An arginine on a helix of the target, holo-[acyl-carrier-protein] synthase from Eubacteriales, forms salt bridges with both chains of the starting antibody Fv. Nearby lie more basic residues and a hydrophobic patch. Every statement about binding here rests on a prediction, with structures and outcomes alike computed rather than measured.

Target: MIGVDMVEIERIKKLIEKNERFIERNFSEKERILFREKANPLQSISANFAGKEAVSKVFGTGIRGFNLNDISIERDDLGKPIVVLYNGALEQARRQRIQRVELSLSHTSEHAIAFAIAIFETT

Starting design: VH: QVQLVQSGAEVKKPGASVKVSCKASGYDITDDYIHWVRQAPGQGLEWMGEIIPLLGFTNYNEKFNTRVTMTRDTSTSTVYMELSSLRSEDTAVYYCVLSLSSRPSGAFDYWGQGTTVTVSS VL: DIQLTQSPSFLSASVGDRVTITCSASTSVKYVEWYQQKPGKAPKLLIYTTSNLESGVPSRFSGSGSGTEFTLTISSLQPEDFATYYCHQDNSFPATFGQGTKLEIK

The predicted pose of the binder on its target:
């Protein structure tokens, strides 16, 4: 199962500037810490948002019965994006026998793109 | 002043679909949450889902997730809610609701006038 | 889903009375909102973020609480306050409402 999503960075910028709840509503605490550590977090915020959308598409149902902040796009020690699922998102992955989700992020000055693929449990 | 004006009352047969519109005036709704809430006769309020018009991103209540579709037309400041496979239990007043992004809570700040949908055979 | 249970579901009171409505959440919530609904009309926001009075709402309305227990208080009931009241949360998905409290004249 695969998911892909692309967002315009300028649209994310507009949401952040006008909407005080956008970051808190859609991003986990660990993601918010990551953003605070960057001088210019806009591209990372946009890429992580695209990542959450791509991961939700891997489930085949979109975002149903869980919050976007239950899909946490974190970084390992080498800076590689990793998907960590919590609460309802974790339960959804377990029902579908998804062992993990692999994620790739990229961006330009104008767009962020995410590609997600499910790795299923072996029978 | 923000005003949400909904489309008129609908009478539908079981199995049909209904599409309700909600037009905003006096406010740019593209980056706020727009919600849909329904109320059956004599009953309480039931949240159906939400849309961020700027991104077209939707979140649906699991109860409705296979039957509800929310869309938008940002050029006309209009959002739509379509409910398919109607049953008599879907008879209700349907409200669109603006949740202002500037608040720290998810308050439902402005409500449309409501659209009565009656499902009868 | 977070269940919100209002108490009482029905309340009869006289003009001038002090009225308190309770909203109990099945698990801890950050904030609740309160709405007033009159027959044939859309709900109207009274209180946001648990305790903040919405613009144009009379000061006789107040909200309080935290965790799982929240209250709406009307300090001196007026004729126009007879309506149905709902608590609401949108802190956790999905958004949910209390079942409502119908406040009628005694």
């Amino acid at each position: 199962m695969i998911g892909v999503d692309m967002v315009e960075i300028e649209r994310i910028k507009k949401l952040i500037e006008k909407n005080e709840r956008f970051i808190e509503r859609n991003f986990s605490e660990k993601e918010r810490i990551l953003f605070r550590e960057k001088a210019n977090p806009l591209q990372s915020i946009s890429a992580n948002f695209a990542g959450k959308e791509a991961v939700s598409k891997v489930f085949g149902t979109g975002i149903r019965g869980f919050n976007l902040n239950d899909i946490s796009i974190e970084r390992d020690d080498l800076g590689k994006p990793i998907v960590v699922l919590y609460n309802g998102a974790l339960e959804q992955a377990r029902r579908q026998r998804i062992q993990r989700v692999e994620l790739s992020l990229s961006h330009t000055s104008e767009h962020a793109i995410a590609f997600a693929i499910a790795i299923f449990e072996t029978t | 002043q923000v005003q949400l004006v909904q489309s008129g009352a609908e009478v539908k047969k079981p199995g049909a679909s209904v599409k309700v519109s909600c037009k905003a005036s006096g406010y740019d709704i593209t980056d706020d949450y727009i919600h849909w809430v329904r109320q059956a006769p004599g009953q309480g309020l039931e949240w159906m889902g939400e849309i961020i018009p700027l991104l077209g991103f939707t979140n649906y209540n699991e109860k409705f997730n296979t039957r509800v579709t929310m869309t938008r037309d940002t050029s006309t400041s209009t959002v739509y809610m379509e409910l398919s496979s109607l049953r008599s239990e879907d008879t209700a007043v349907y409200y669109c609701v603006l949740s202002l992004s500037s608040r720290p809570s998810g308050a439902f700040d402005y409500w449309g006038q409501g659209t009565t949908v009656t499902v009868s055979s | 889903d977070i269940q919100l249970t209002q108490s009482p579901s029905f309340l009869s009171a006289s003009v001038g009375d002090r009225v308190t409505i309770t909203c109990s959440a099945s698990t801890s919530v950050k904030y609740v909102e309160w709405y007033q609904q009159k027959p044939g009309k859309a709900p109207k926001l009274l209180i946001y973020t648990t305790s903040n009075l919405e613009s144009g709402v009379p000061s006789r309305f107040s909200g309080s609480g935290s965790g799982t227990e929240f209250t709406l208080t009307i300090s001196s009931l007026q004729p126009e306050d007879f309506a149905t009241y709902y608590c609401h949360q949108d802190n956790s998905f999905p958004a949910t409402f209390g079942q409502g409290t119908k406040l009628e004249i005694k």

Numbering is sequential along each chain. Binder residues are marked VH or VL, while unmarked residues, such as that arginine, Arg25, belong to the target.

## Variant 1

Combining VH Phe57Lys, VL Lys30His and VL Asp90Gln reduces predicted binding. Originally, VH Phe57 rests against Glu53, Ile63 and Leu68, VL Asp90 pairs with Arg25, and VL Lys30 has no stable contact. The variant cannot be placed reliably, so a penalty for putting lysine beside hydrophobic residues is only a guess.

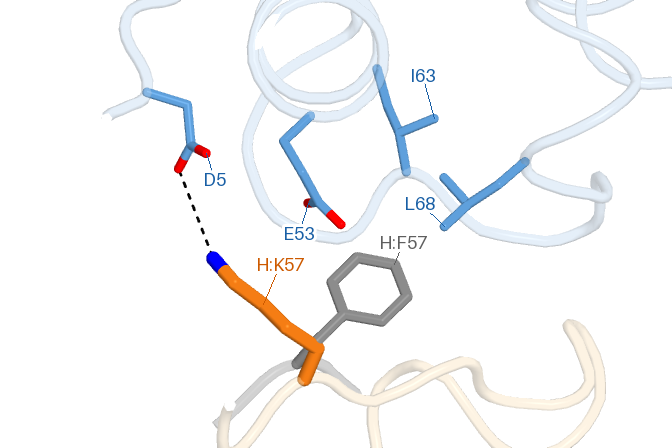
VH Phe57Lys, with the old side chain gray, the new one orange, and target Glu53, Ile63 and Leu68 blue. Each close-up shows one of several predicted models, with close polar atoms joined by dashes; a bond that most other predictions lack is treated as absent in the text.

## Variant 2

VH Ser105Val leaves predicted binding unchanged. Either side chain in this CDR-H3 position only grazes Arg21. Hydrogen bonds to Asn19 and Arg21 disappear elsewhere without evident cost.

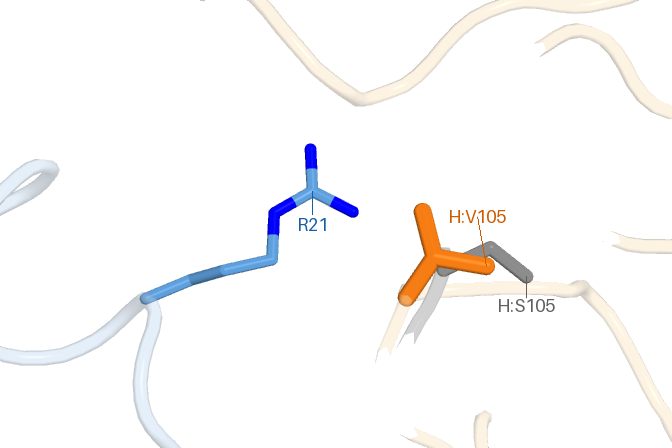
VH Ser105Val beside Arg21, with the old binder laid onto the new pose.

## Variant 3

With VH Thr30Gln, the design ranks about the same. Neither residue engages the target steadily from this spot in CDR-H1, and the starting design remains the running best.

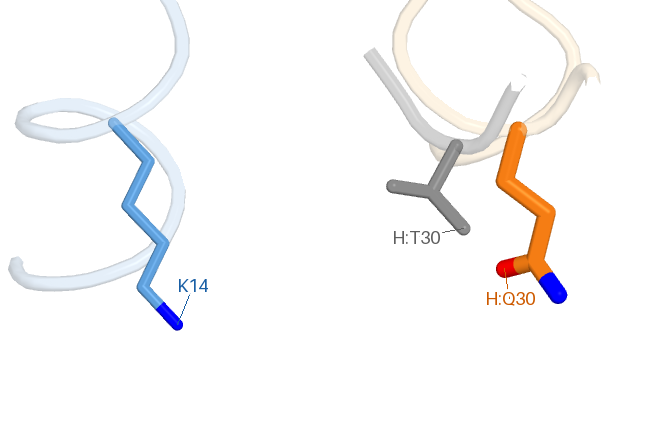
VH Thr30Gln with target Lys14.

## Variant 4

VH Asp31Leu with VL Asn91Ser is predicted to bind better and becomes the running best. In CDR-H1, VH Leu31 gives up a salt bridge to Lys18 but still lies against that residue and now reaches Leu15. VL Ser91 brushes Glu24, where the asparagine had no lasting contact. Added hydrophobic packing may outweigh the lost charge pair, though neither replacement is tested alone.

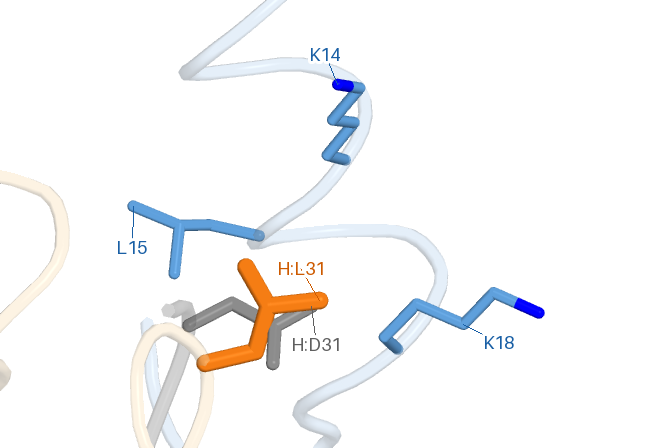
VH Asp31Leu with Lys14, Leu15 and Lys18.

## Variant 5

Predicted binding holds level with VH Leu31Phe, VH Tyr33Phe and VH Ser102Pro, so none is kept. VH Phe31 adds contact with Lys14, and VH Pro102 meets Glu20. VH Phe33 stays against Asn19 and Arg25 and gains Arg21, but has no hydroxyl to bond with Asn26. Gains and losses may cancel.

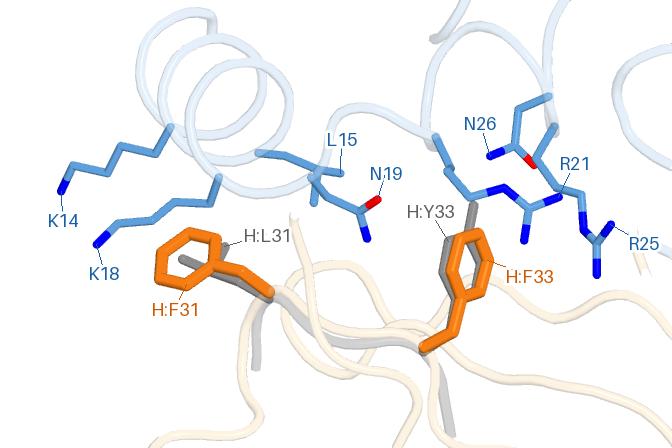
VH Leu31Phe and VH Tyr33Phe with Lys14, Leu15, Arg25 and Asn26.

## Variant 6

Together, VH Ser99Arg, VL Asp90Leu and VL Phe93Leu rank far lower. In the running best, VH Ser99 sits near Arg21, VL Asp90 pairs with Arg21 and Arg25, and VL Phe93 leans on Asn67. No dependable pose emerges, but adding a positive charge and removing a negative one near these arginines is plausibly unfavorable.

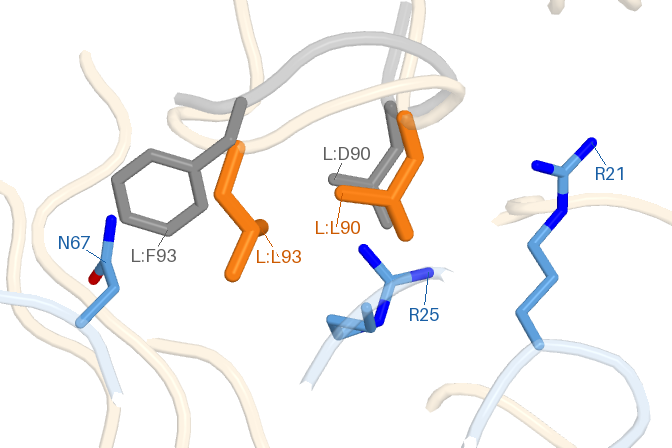
VL Asp90Leu and VL Phe93Leu with Arg21, Arg25 and Asn67.

## Variant 7

VL Asp90Glu and VL Ser91Asn, both in CDR-L3, leave predicted binding much as it was and are not retained. The longer acid loses the arginine salt bridges, and VL Asn91 finds no steady partner. New contacts from VH to Ile63, Arg64 and Phe66 may compensate.

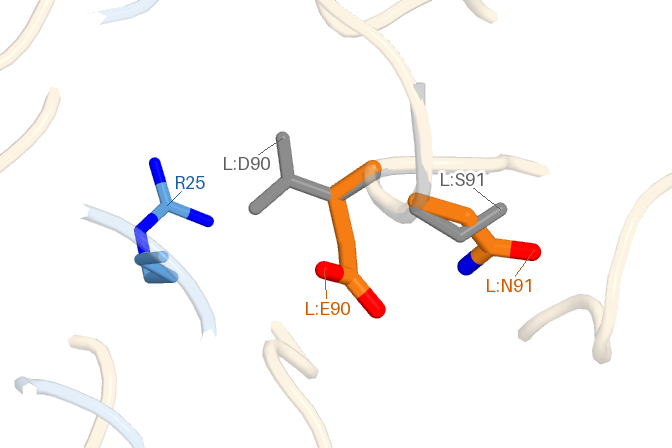
VL Asp90Glu and VL Ser91Asn near Arg25, with the old binder laid onto the new pose.

## Variant 8

VH Asn59Asp plus VL Asp90Val is predicted to bind more weakly. VH Asn59 bonds to Asn26 and rests on Asn67, whereas the aspartate only skims Phe66 and Asn67. VL Val90 cannot form the arginine salt bridges. Either loss could contribute.

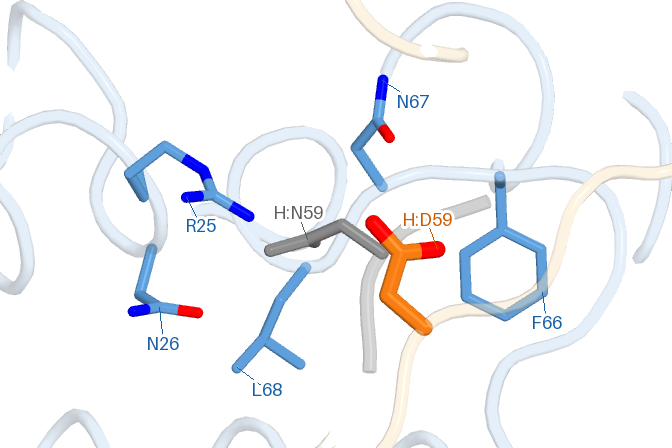
VH Asn59Asp with Asn26, Phe66 and Asn67.

## Variant 9

VH Ser101Ala is predicted to boost binding and joins the running best. The serine's hydrogen bond to the Lys18 backbone gives way to a main-chain bond with Glu20, while contact with Asn19 persists. VH Ser99 and VH Arg103 gain backbone hydrogen bonds to Arg21. Removing the hydroxyl seems to let CDR-H3 settle more favorably, despite some lost contacts elsewhere.

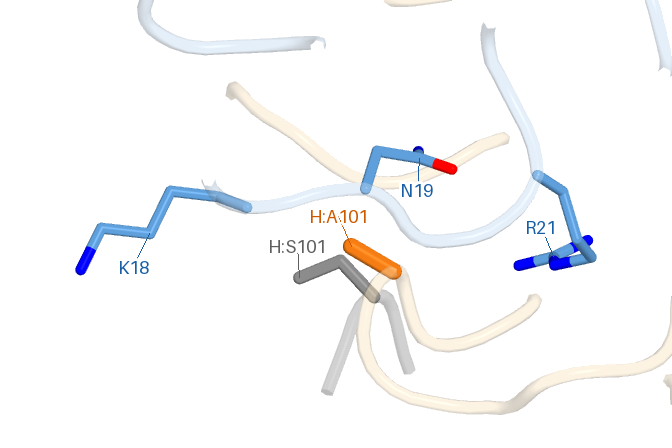
VH Ser101Ala with Lys18, Asn19 and Arg21.

## Variant 10

With VH Ile52Leu, VH Phe57Leu and VL Phe93Lys, predicted binding is greatly improved, and all three are carried forward. In CDR-H2, VH Leu52 keeps the contacts with Leu15 and Phe22, while VH Leu57 retains Phe49 and Leu68 but releases Glu53 and Ile63. VL Lys93 still meets Asn67, yet brings a like charge near Arg25. Leucines may fit the hydrophobic patch more comfortably, but the contacts do not explain so large a gain.

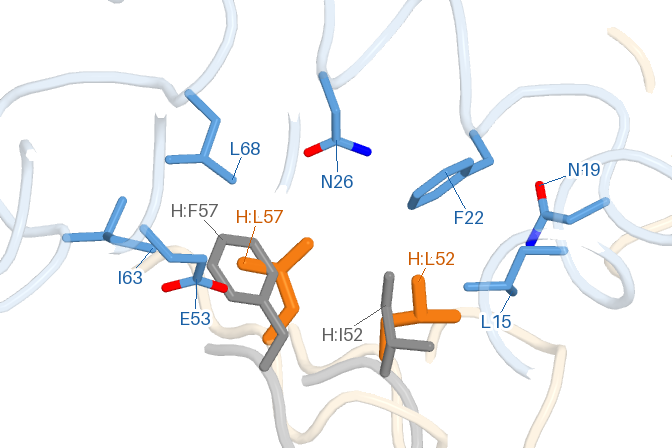
VH Phe57Leu and VH Ile52Leu with Leu15, Phe22, Ile63 and Leu68.

## Variant 11

VH Tyr33Ile is predicted to bind far worse. The tyrosine lies against Arg21 and Arg25 and hydrogen-bonds to Asn26, whereas isoleucine hardly reaches the arginines. A short, branched side chain apparently cannot stand in for the broad ring.

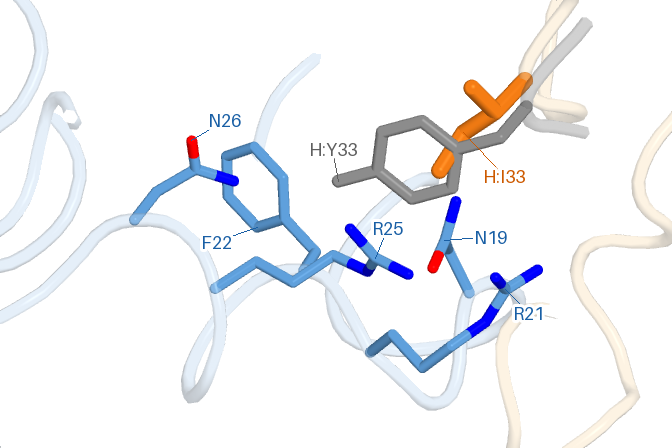
VH Tyr33Ile with Arg21, Arg25 and Asn26.

## Variant 12

Pairing VH Ser99Ala with VH Ser105Glu sharply reduces predicted binding. Both positions lose their hydrogen bonds to Arg21, as do VH Leu100 and VH Arg103, and the new glutamate lands near Glu24. The broken network and charge repulsion could both matter, and a regained salt bridge from VL Asp90 to Arg21 does not rescue the variant.

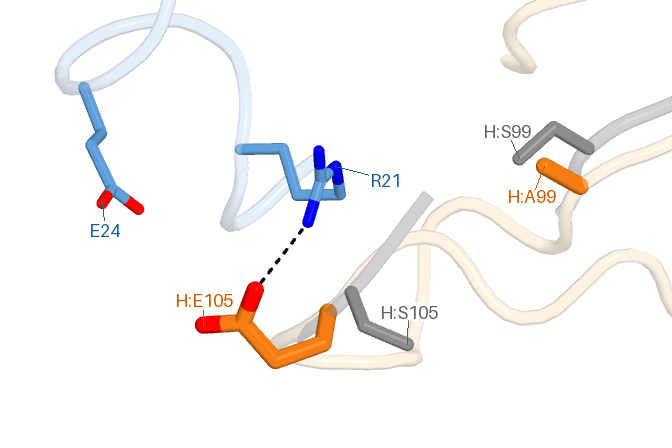
VH Ser105Glu and VH Ser99Ala with Arg21 and Glu24.

## Variant 13

VH Tyr33His ranks lower than the running best. Histidine loses the Asn26 bond and makes only glancing contact with Asn19, Arg21 and Arg25. Since phenylalanine maintains arginine packing in variant 5, ring size may matter more than hydrogen bonding here.

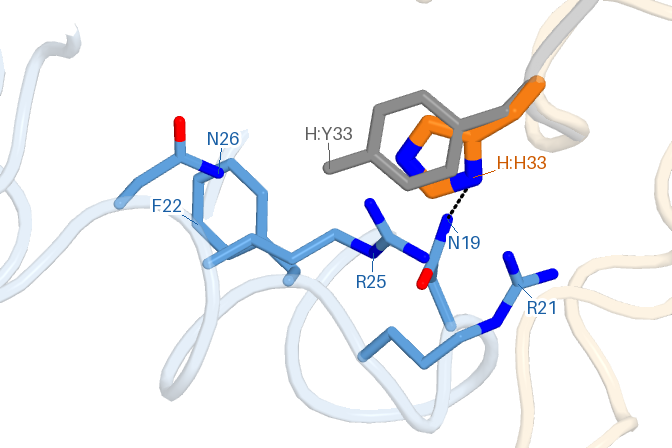
VH Tyr33His with Asn19, Arg21, Arg25 and Asn26.

## Variant 14

VH Glu50Gln and VH Pro104Asp are predicted to diminish binding severely. In the running best, VH Glu50 forms a salt bridge with Arg25, and VH Pro104 lightly touches Glu20 and Arg21. The new pose is uncertain, leaving a lost charge pair, a looser loop or repulsion from Glu20 as conjectures.

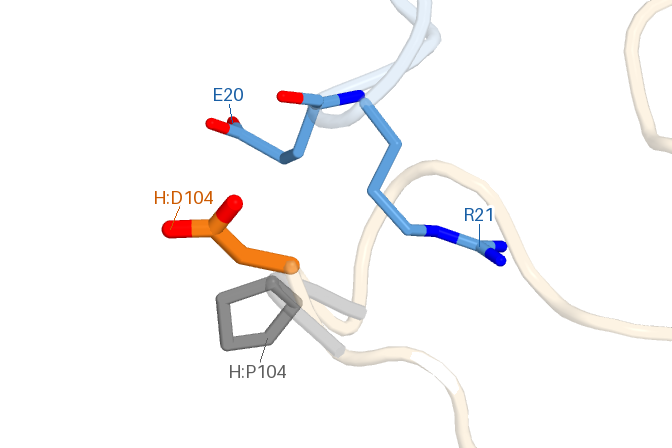
VH Pro104Asp near Glu20 and Arg21, with the variant laid onto the earlier design's pose.

## Variant 15

Restoring two starting residues through VH Leu31Asp and VH Ala101Ser gives a variant that ranks far lower. VH Asp31 forms salt bridges with Lys14 and Lys18 but abandons Leu15, and VH Ser101 swaps the Glu20 bond for one to Lys18. As variants 4 and 9 suggest, nonpolar side chains seem to suit these positions, even with polar partners available.

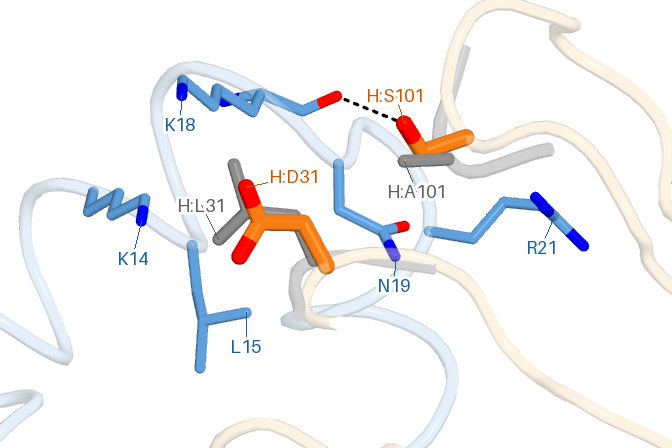
VH Leu31Asp and VH Ala101Ser with Lys14, Leu15, Lys18 and Asn19.

## Variant 16

VH Leu100Gly is predicted to bind much more weakly. Its backbone hydrogen bond moves from Arg21 to Lys18 and the pose shifts, separating VH Leu31 from Leu15 and Lys18, and VH Leu52 from Phe22. Glycine's flexibility may unsettle CDR-H3, with effects reaching the other loops.

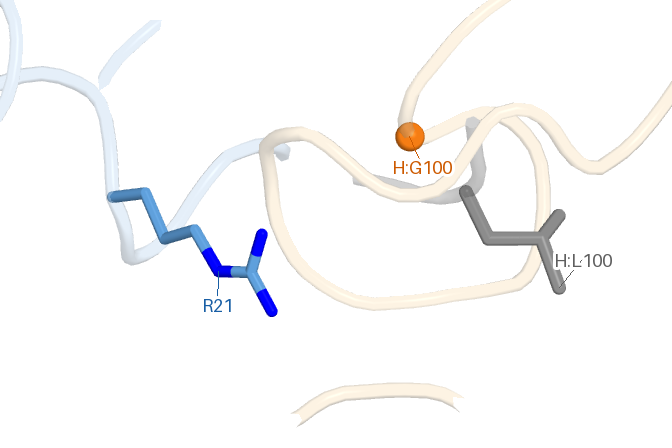
VH Leu100Gly with Arg21.

## What this target wants

The overall best is variant 10, predicted to bind far more tightly than the start. It carries VH Asp31Leu, VH Ile52Leu, VH Phe57Leu, VH Ser101Ala, VL Asn91Ser and VL Phe93Lys.

Final design: VH: QVQLVQSGAEVKKPGASVKVSCKASGYDITLDYIHWVRQAPGQGLEWMGEILPLLGLTNYNEKFNTRVTMTRDTSTSTVYMELSSLRSEDTAVYYCVLSLASRPSGAFDYWGQGTTVTVSS VL: DIQLTQSPSFLSASVGDRVTITCSASTSVKYVEWYQQKPGKAPKLLIYTTSNLESGVPSRFSGSGSGTEFTLTISSLQPEDFATYYCHQDSSKPATFGQGTKLEIK

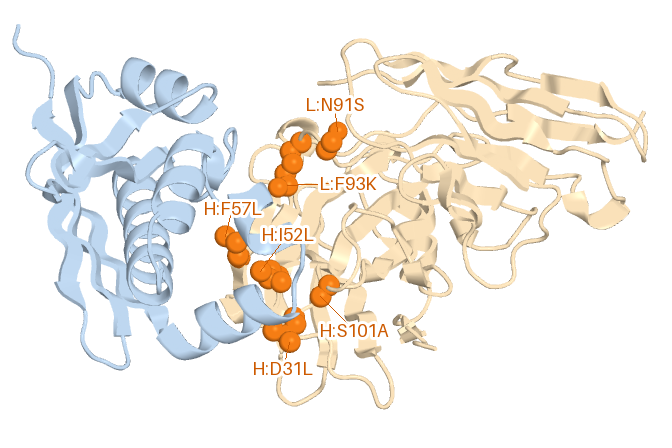
The final complex, with the target pale blue, the binder pale orange and the changed side chains as orange spheres.

The predictions favor hydrophobic cover for Leu15, Phe22, Phe49 and Leu68, supplied by leucines at VH 31, 52, 54, 55 and 57. They favor a large aromatic ring at VH 33 against Arg21 and Arg25, and a CDR-H3 that offers its backbone to Glu20 and Arg21, with alanine at VH 101 and serines at VH 99 and 105. Acids at VH 50 and VL 90 complement Arg25, although neither is tested alone and variant 7 tolerates losing the VL salt bridges.

The predictions argue against isoleucine or histidine at VH 33 and glycine at VH 100. More tentatively, because these come with other replacements, they disfavor lysine at VH 57, arginine at VH 99, uncharged residues at VH 50 or VL 90, and acids at VH 31, 59, 104 or 105.